The target was a bacterial anti-sigma factor antagonist, possibly a single domain of the full protein.

Target sequence: MEIKKIDKKKFIIVKVSGRLDASTAPLYEEKCRSFIVEGHNKMIIDLNDLEYISSAGLRSILSIGKKIKSNNGKYLFCNLQPMVSDVFKISGFNAIFPVFNTLEDAIEEI

The starting design was an 86-residue minibinder: SDIEEAKGKKERLEELKKEYSEENKKKFREMAEELLPFIKRKIKELKKIEGEESEEALEFYEGMDVFIETGIFYFEIKAAEAAAAQ

Predicted starting complex, target first:
Amino acid sequence: MEIKKIDKKKFIIVKVSGRLDASTAPLYEEKCRSFIVEGHNKMIIDLNDLEYISSAGLRSILSIGKKIKSNNGKYLFCNLQPMVSDVFKISGFNAIFPVFNTLEDAIEEI
Amino acid sequence: SDIEEAKGKKERLEELKKEYSEENKKKFREMAEELLPFIKRKIKELKKIEGEESEEALEFYEGMDVFIETGIFYFEIKAAEAAAAQ
């Protein structure tokens, strides 16, 4: 799993690639929490290259989402591959996190 | 089985999420408070066991935990939205 941050003036784009599972979820949490400590509370999570997510991965996303919400930030998702999109729907994530087809759509809403 | 019982309760929790109301929020919270200690205990027990069967059960209970916590968060968001709309 790789995480890349693209720093914009008023928000960041976080690109996550590979697999988000029990072995990699701690890294996702660590990185996103460090971004929050740096003052970034508006994030677009670009999942274009994320091929797999497990329950541990979903928990890591939920944990960060709760922290961003407590800071009155924004936590948007885009470019979900079909399997990841289905898992988001089954878990109920689409009802609590905005999900967009494209990065451009997410940028318009952040 | 314990998994079949949990699946039935998940279905009931899904029904409560179909429409926001203070009654459904309360019912969801009450069921969650009954279920979460059991689910967390099962997760702890299953983490001590190796094998393909225990891994499948662990993923099920981990998924239930995420689903319930997501539902609690959903109702918190909806309550805040309703208050802001007044």

The site was mostly helical, with the target's hydrophobic L58, L62, F93 and I96 accompanied by polar S55 and basic R59, K66 and K69. The binder's third helix lay across it, packing V66, T70, F73, Y74 and I77 against the surface. Binder E59 hydrogen bonded to target S55, binder E62 and D65 formed salt bridges with target R59, and binder E69 paired with target K66. All structures and binding outcomes here came from computational prediction, and none was measured.

The first variant changed E to D at position 59 and scored level with the starting design, which remained the running best. Glutamate had hydrogen bonded to both the side chain and backbone of target S55, whereas the shorter aspartate scarcely reached it. Those bonds therefore seemed dispensable in this setting.

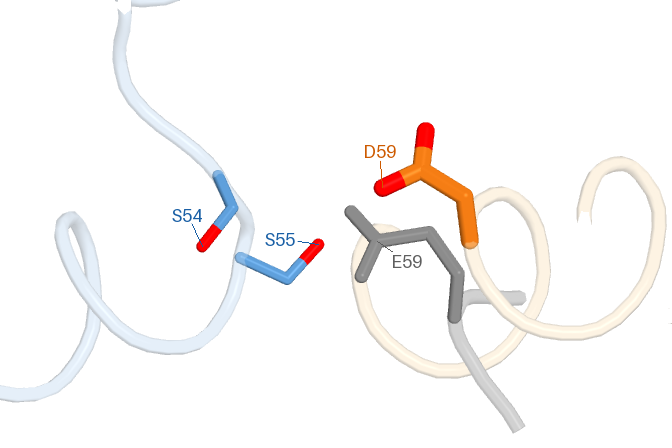
E to D at position 59 beside target S54 and S55, with the old side chain gray, the new one orange and target residues blue. Throughout, dashed lines are the polar contacts of just the one model drawn; the text counts only contacts that most of the models share.

The next variant changed E to K at positions 59 and 62, E to A at 69 and F to E at 73, and was predicted to bind far more weakly. It could not be placed reliably on the target. The changes removed acidic partners of target S55, R59 and K66 and put a charge where phenylalanine had covered target L62, I96 and F97. Charge repulsion and lost hydrophobic packing were both plausible causes.

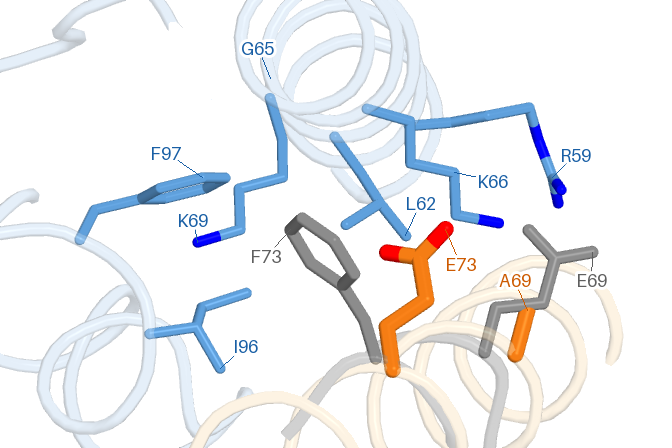
F to E at position 73 and E to A at 69, overlaid on the earlier pose near target L62, K66, I96 and F97.

Changing E to Q at position 59, V to I at 66, E to F at 69 and I to V at 77 was predicted to diminish binding greatly. No dependable binding geometry emerged. A larger residue against target L58, R59 and F93 may have crowded the interface, as may a ring replacing the salt bridge to target K66, but the effects could not be separated.

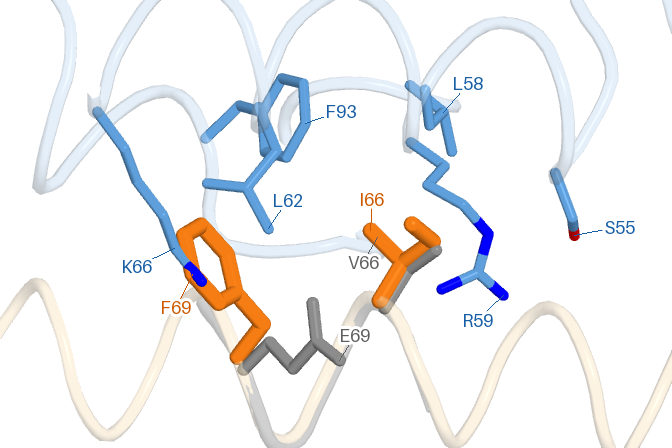
V to I at position 66 and E to F at 69, overlaid on the earlier pose near target L58, R59, K66 and F93.

Changing E to D at position 62 left predicted binding about the same, and the change was not kept. Aspartate preserved the salt bridge to target R59 and also rested against target S55, while binder V66 lost contact with target F93. Either acid apparently served.

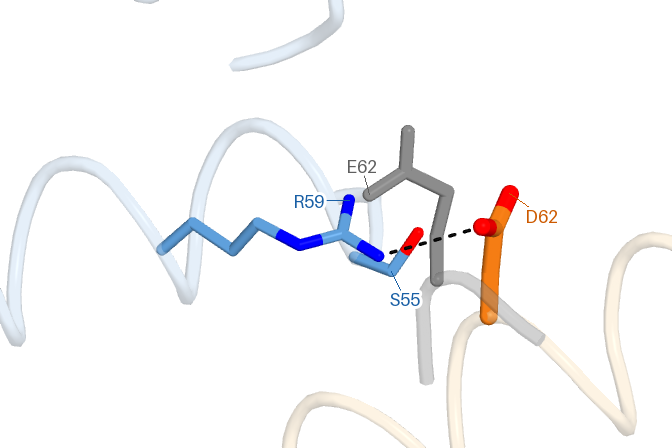
E to D at position 62 with target S55 and R59.

A variant with E to L at position 59, V to Y at 66, F to Y at 67 and Y to F at 74 was far inferior by the score. Its placement was too uncertain to give contacts. Tyrosine may have been too large for the space valine had occupied against target L58, R59 and F93, though that change was never tested alone.

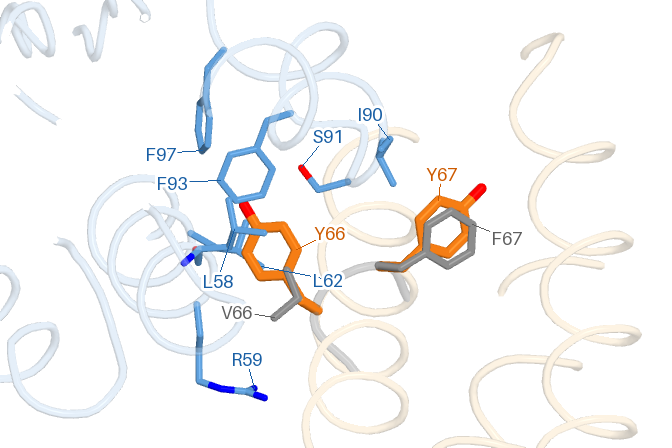
V to Y at position 66 and F to Y at 67, overlaid on the earlier pose near target L58, I90, S91 and F93.

With L to I at position 16, F to Y at 38, L to K at 58 and I to T at 77, the binder was predicted to bind much more weakly. The modelled complex was unreliable. Of the original residues, only I77 had steadily touched the target, at I96. Threonine offered less hydrophobic surface there, and the other changes may have disturbed the binder's own fold.

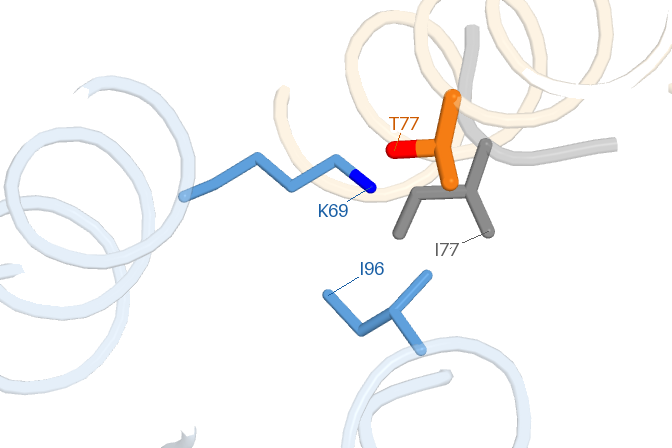
I to T at position 77 with target K69 and I96.

Changing E to N at position 69 made no clear difference to the score, so the starting design stayed in place. The salt bridge to target K66 disappeared, and asparagine only grazed target L62, suggesting that this charge pair contributed little.

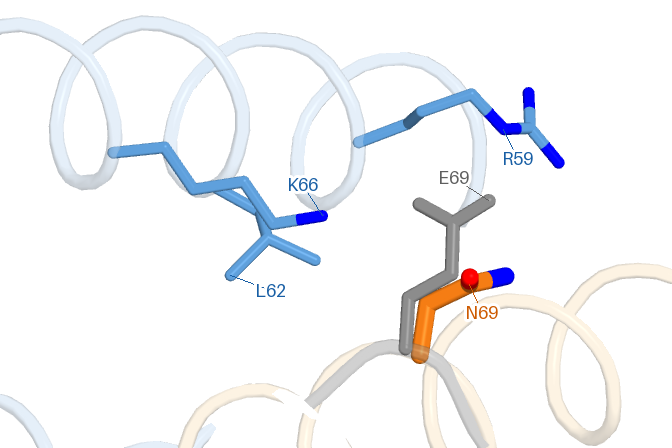
E to N at position 69 with target R59, L62 and K66.

Changing Y to F at position 74, this time alone, was predicted to boost binding and gave a new running best. Both rings lay against target A95 and I96, so the contacts did not explain the gain. Removing the hydroxyl plausibly suited these nonpolar neighbours, because a polar group is costly to bury without a partner.

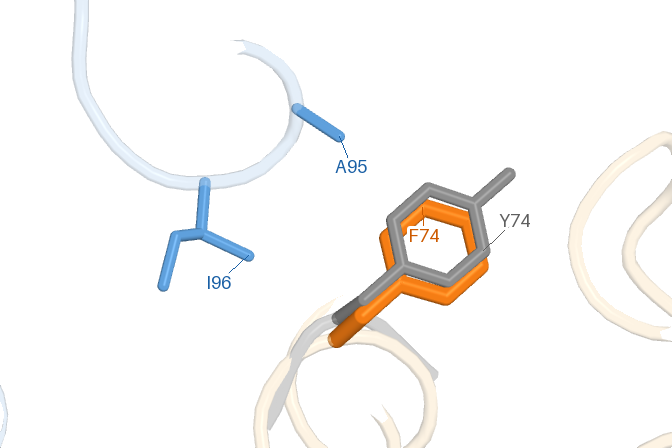
Y to F at position 74 with target A95 and I96.

On that background, K to L at position 10, K to A at 17, E to Q at 62 and E to S at 69 left the score essentially unchanged and were not carried forward. Binder positions 62 and 69 lost their salt bridges, and binder K40 came near the like-charged target R59. New packing of binder V66 on target L58 and binder F67 on target S91 may have compensated.

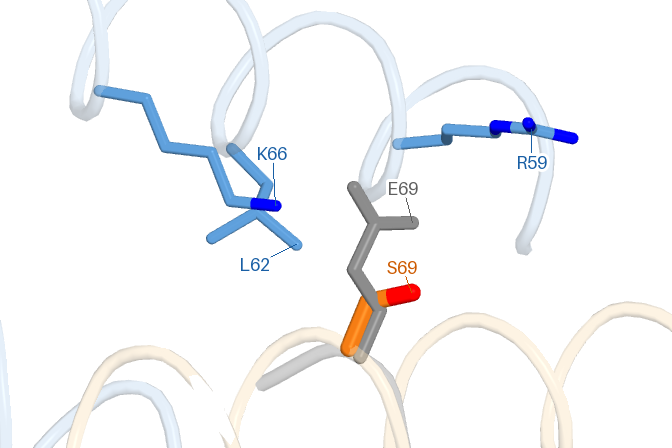
E to S at position 69 with target R59, L62 and K66.

A variant combining E to D at position 59, D to T at 65, V to L at 66 and F to W at 73 was predicted to bind far more weakly than the running best. Threonine replaced a salt bridge to target R59 with a hydrogen bond. Leucine and tryptophan both packed against the target, yet binder positions 59 and 63 lost their hydrogen bonds to target S55, and binder F74 left target I96. The bulkier side chains may have shifted the helix.

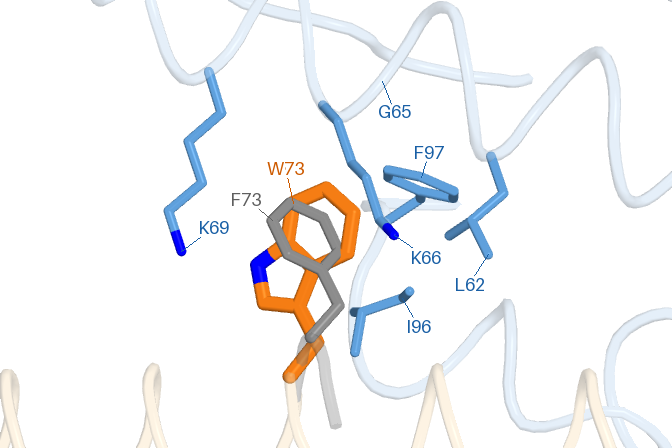
F to W at position 73 with target L62, G65, K66, K69, I96 and F97.

Changing G to R at position 63, E to L at 69, F to I at 74 and I to M at 77 was predicted to diminish binding sharply. The hydrogen bonds to target S55 and the salt bridge to target K66 were lost, and arginine only brushed target V87 and S91. Isoleucine held target I96 but not A95, while methionine lay against target K69 instead of I96. The helix seemed to have loosened at both ends of the site.

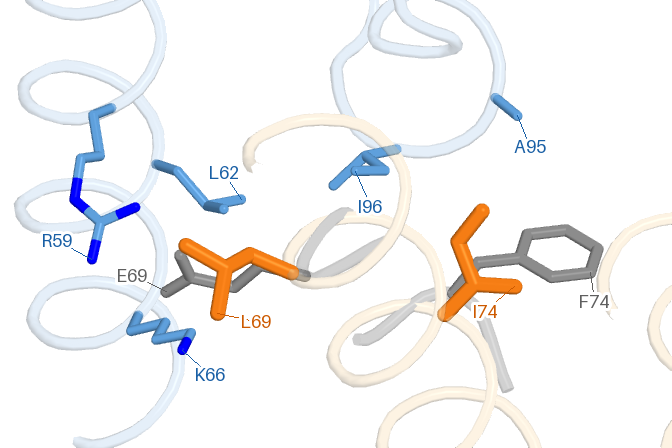
E to L at position 69 and F to I at 74 with target R59, L62, K66, A95 and I96.

A variant with G to K at position 8, I to K at 49, E to R at 55 and G to L at 63 was predicted to bind more tightly and became the running best. Of the new residues, only leucine steadily touched the target, packing against S55 where glycine had made a backbone hydrogen bond. Binder K10 gained a hydrogen bond to the backbone of target I90, and binder V66 and F67 settled against target L58 and S91, respectively. Leucine may have filled a gap, and replacing glycines may have steadied the helices, but no change was isolated.

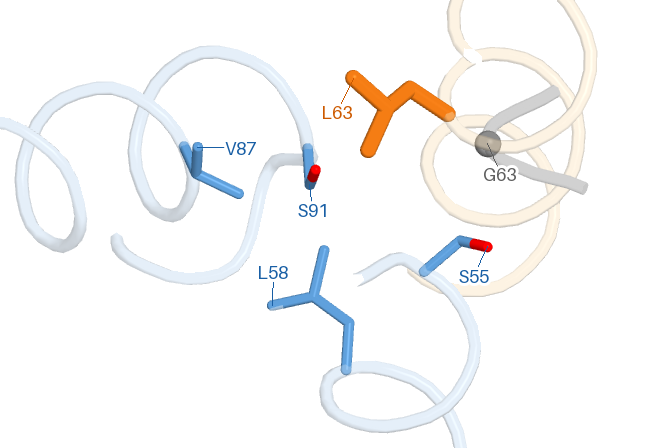
G to L at position 63 with target S55, L58, V87 and S91.

Changing D to Y at position 65, V to T at 66, F to Y at 73 and F to L at 74 gave a design far inferior by the score. Binder position 65 traded its salt bridge with target R59 for packing, threonine lost target R59 and F93, and binder Y73 lost target K69 and F97. Leucine still reached target A95 and I96. The added hydroxyls probably suited the hydrophobic patch poorly, and a new hydrogen bond from binder E62 to target S55 did not offset the losses.

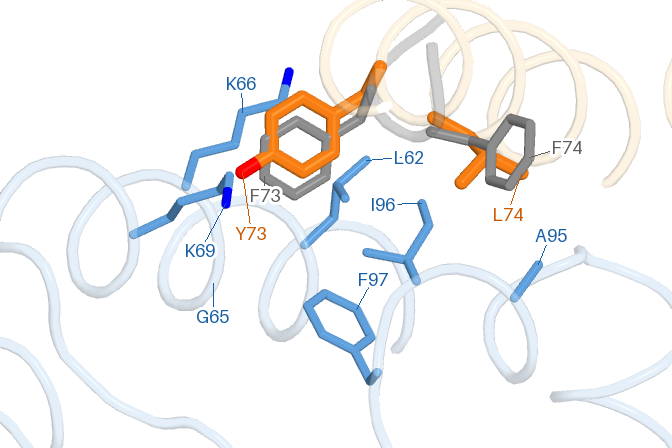
F to Y at position 73 and F to L at 74 with target L62, K66, A95, I96 and F97.

Changing E to K at position 5, K to H at 10, K to M at 17 and L to A at 58 was predicted to boost binding, and all were carried forward. Histidine kept the hydrogen bond to the backbone of target I90 and added packing against that residue. Methionine, like the lysine before it, only skimmed target G92 and A95, and binder positions 5 and 58 made no steady contact. Elsewhere the binder gained packing on target S55, S91 and G92 but lost some on target L58, L62 and F97. A closer fit around target I90 to G92 was one possible explanation.

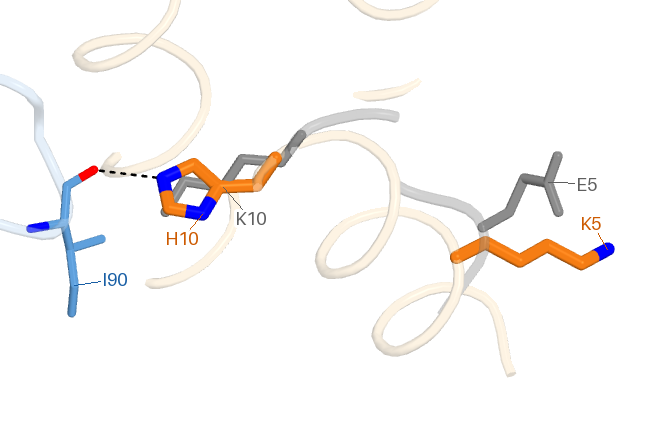
K to H at position 10 and E to K at 5, with target I90.

A variant with E to P at position 62, L to E at 63, E to D at 69 and I to T at 77 was inferior to the running best by the score. Proline gave up the salt bridge to target R59, binder positions 59 and 63 lost their hold on target S55, and threonine no longer reached target I96. New salt bridges, from binder D69 to target R59 and binder E81 to target K69, were not enough. Proline may have distorted the helix, and glutamate sat near the target's nonpolar L58, V87 and I90.

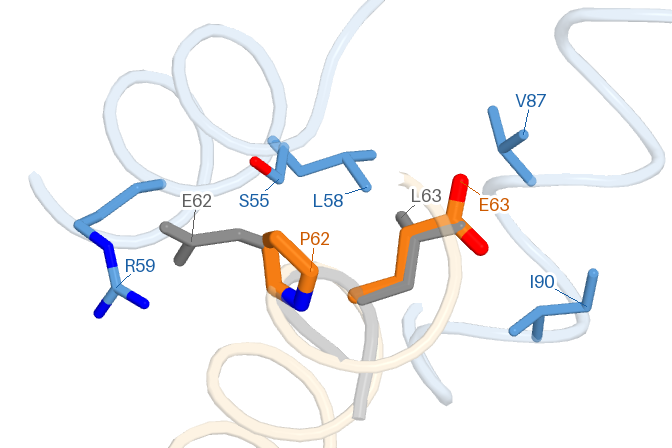
L to E at position 63 and E to P at 62 with target S55, L58, R59, V87 and I90.

With E to R at position 59, F to E at 67, F to A at 73 and E to L at 81, the binder was predicted to bind far more weakly. Arginine bonded to target Y52 and the backbone of I53 instead of S55, glutamate kept target S91 but lost G92, and alanine surrendered the ring's broad packing. Binder H10 and E62 also lost their polar links to target I90 and R59, suggesting that the binder had slid along the surface.

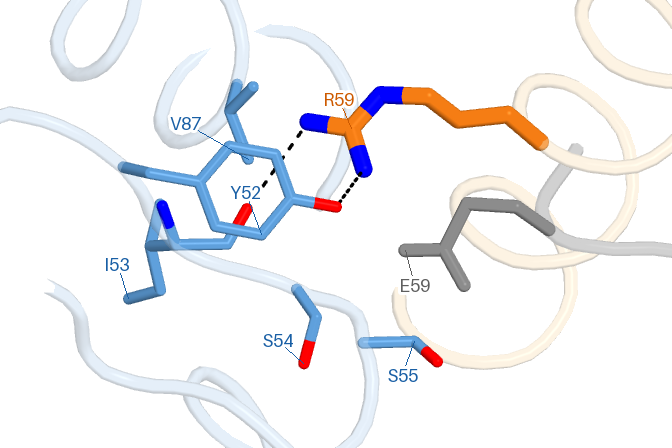
E to R at position 59 with target Y52, I53, S54, S55 and V87.

The best design overall was far superior to the start by the score, and its predicted interface was confident. It carried the new binder residues K5, K8, H10, M17, K49, R55, A58, L63 and F74.

Final sequence: SDIEKAKKKHERLEELMKEYSEENKKKFREMAEELLPFIKRKIKELKKKEGEESREAAEFYELMDVFIETGIFFFEIKAAEAAAAQ

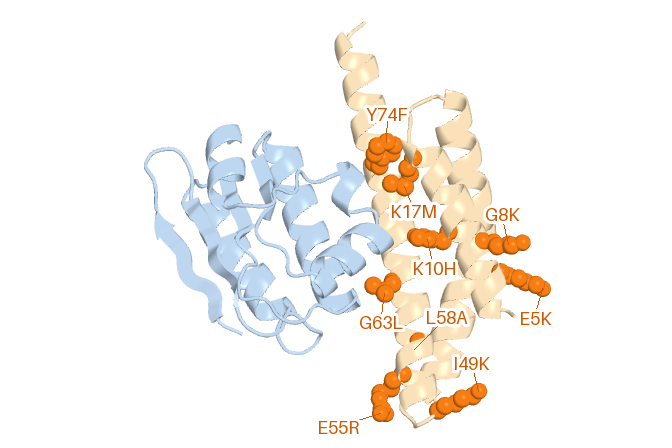
The final complex, with the target pale blue, the binder pale orange and side chains that differ from the start as orange spheres.

The predictions favored a helix with a largely hydrophobic face over target L62, F93, A95 and I96. That face comprised compact V66 and T70, phenylalanines at 67, 73 and 74, and I77, with T70 also hydrogen bonding to the backbone of target S91. Only the preference for phenylalanine over tyrosine at binder position 74 was isolated as a gain. Leucine at binder position 63 against target S55 and histidine at binder position 10 against target I90 arrived within favorable groups of changes.

Around this core, the best design presented acids to target S55, R59 and K66. Binder positions 59, 62 and 69 tolerated some other polar residues, while binder D65 was replaced only in variants that scored far lower. The predictions disfavored combinations that enlarged binder position 66, replaced F73 or I77, put charges at 63 or 67, or introduced proline into the binding helix, though each of these warnings rested on several changes made together.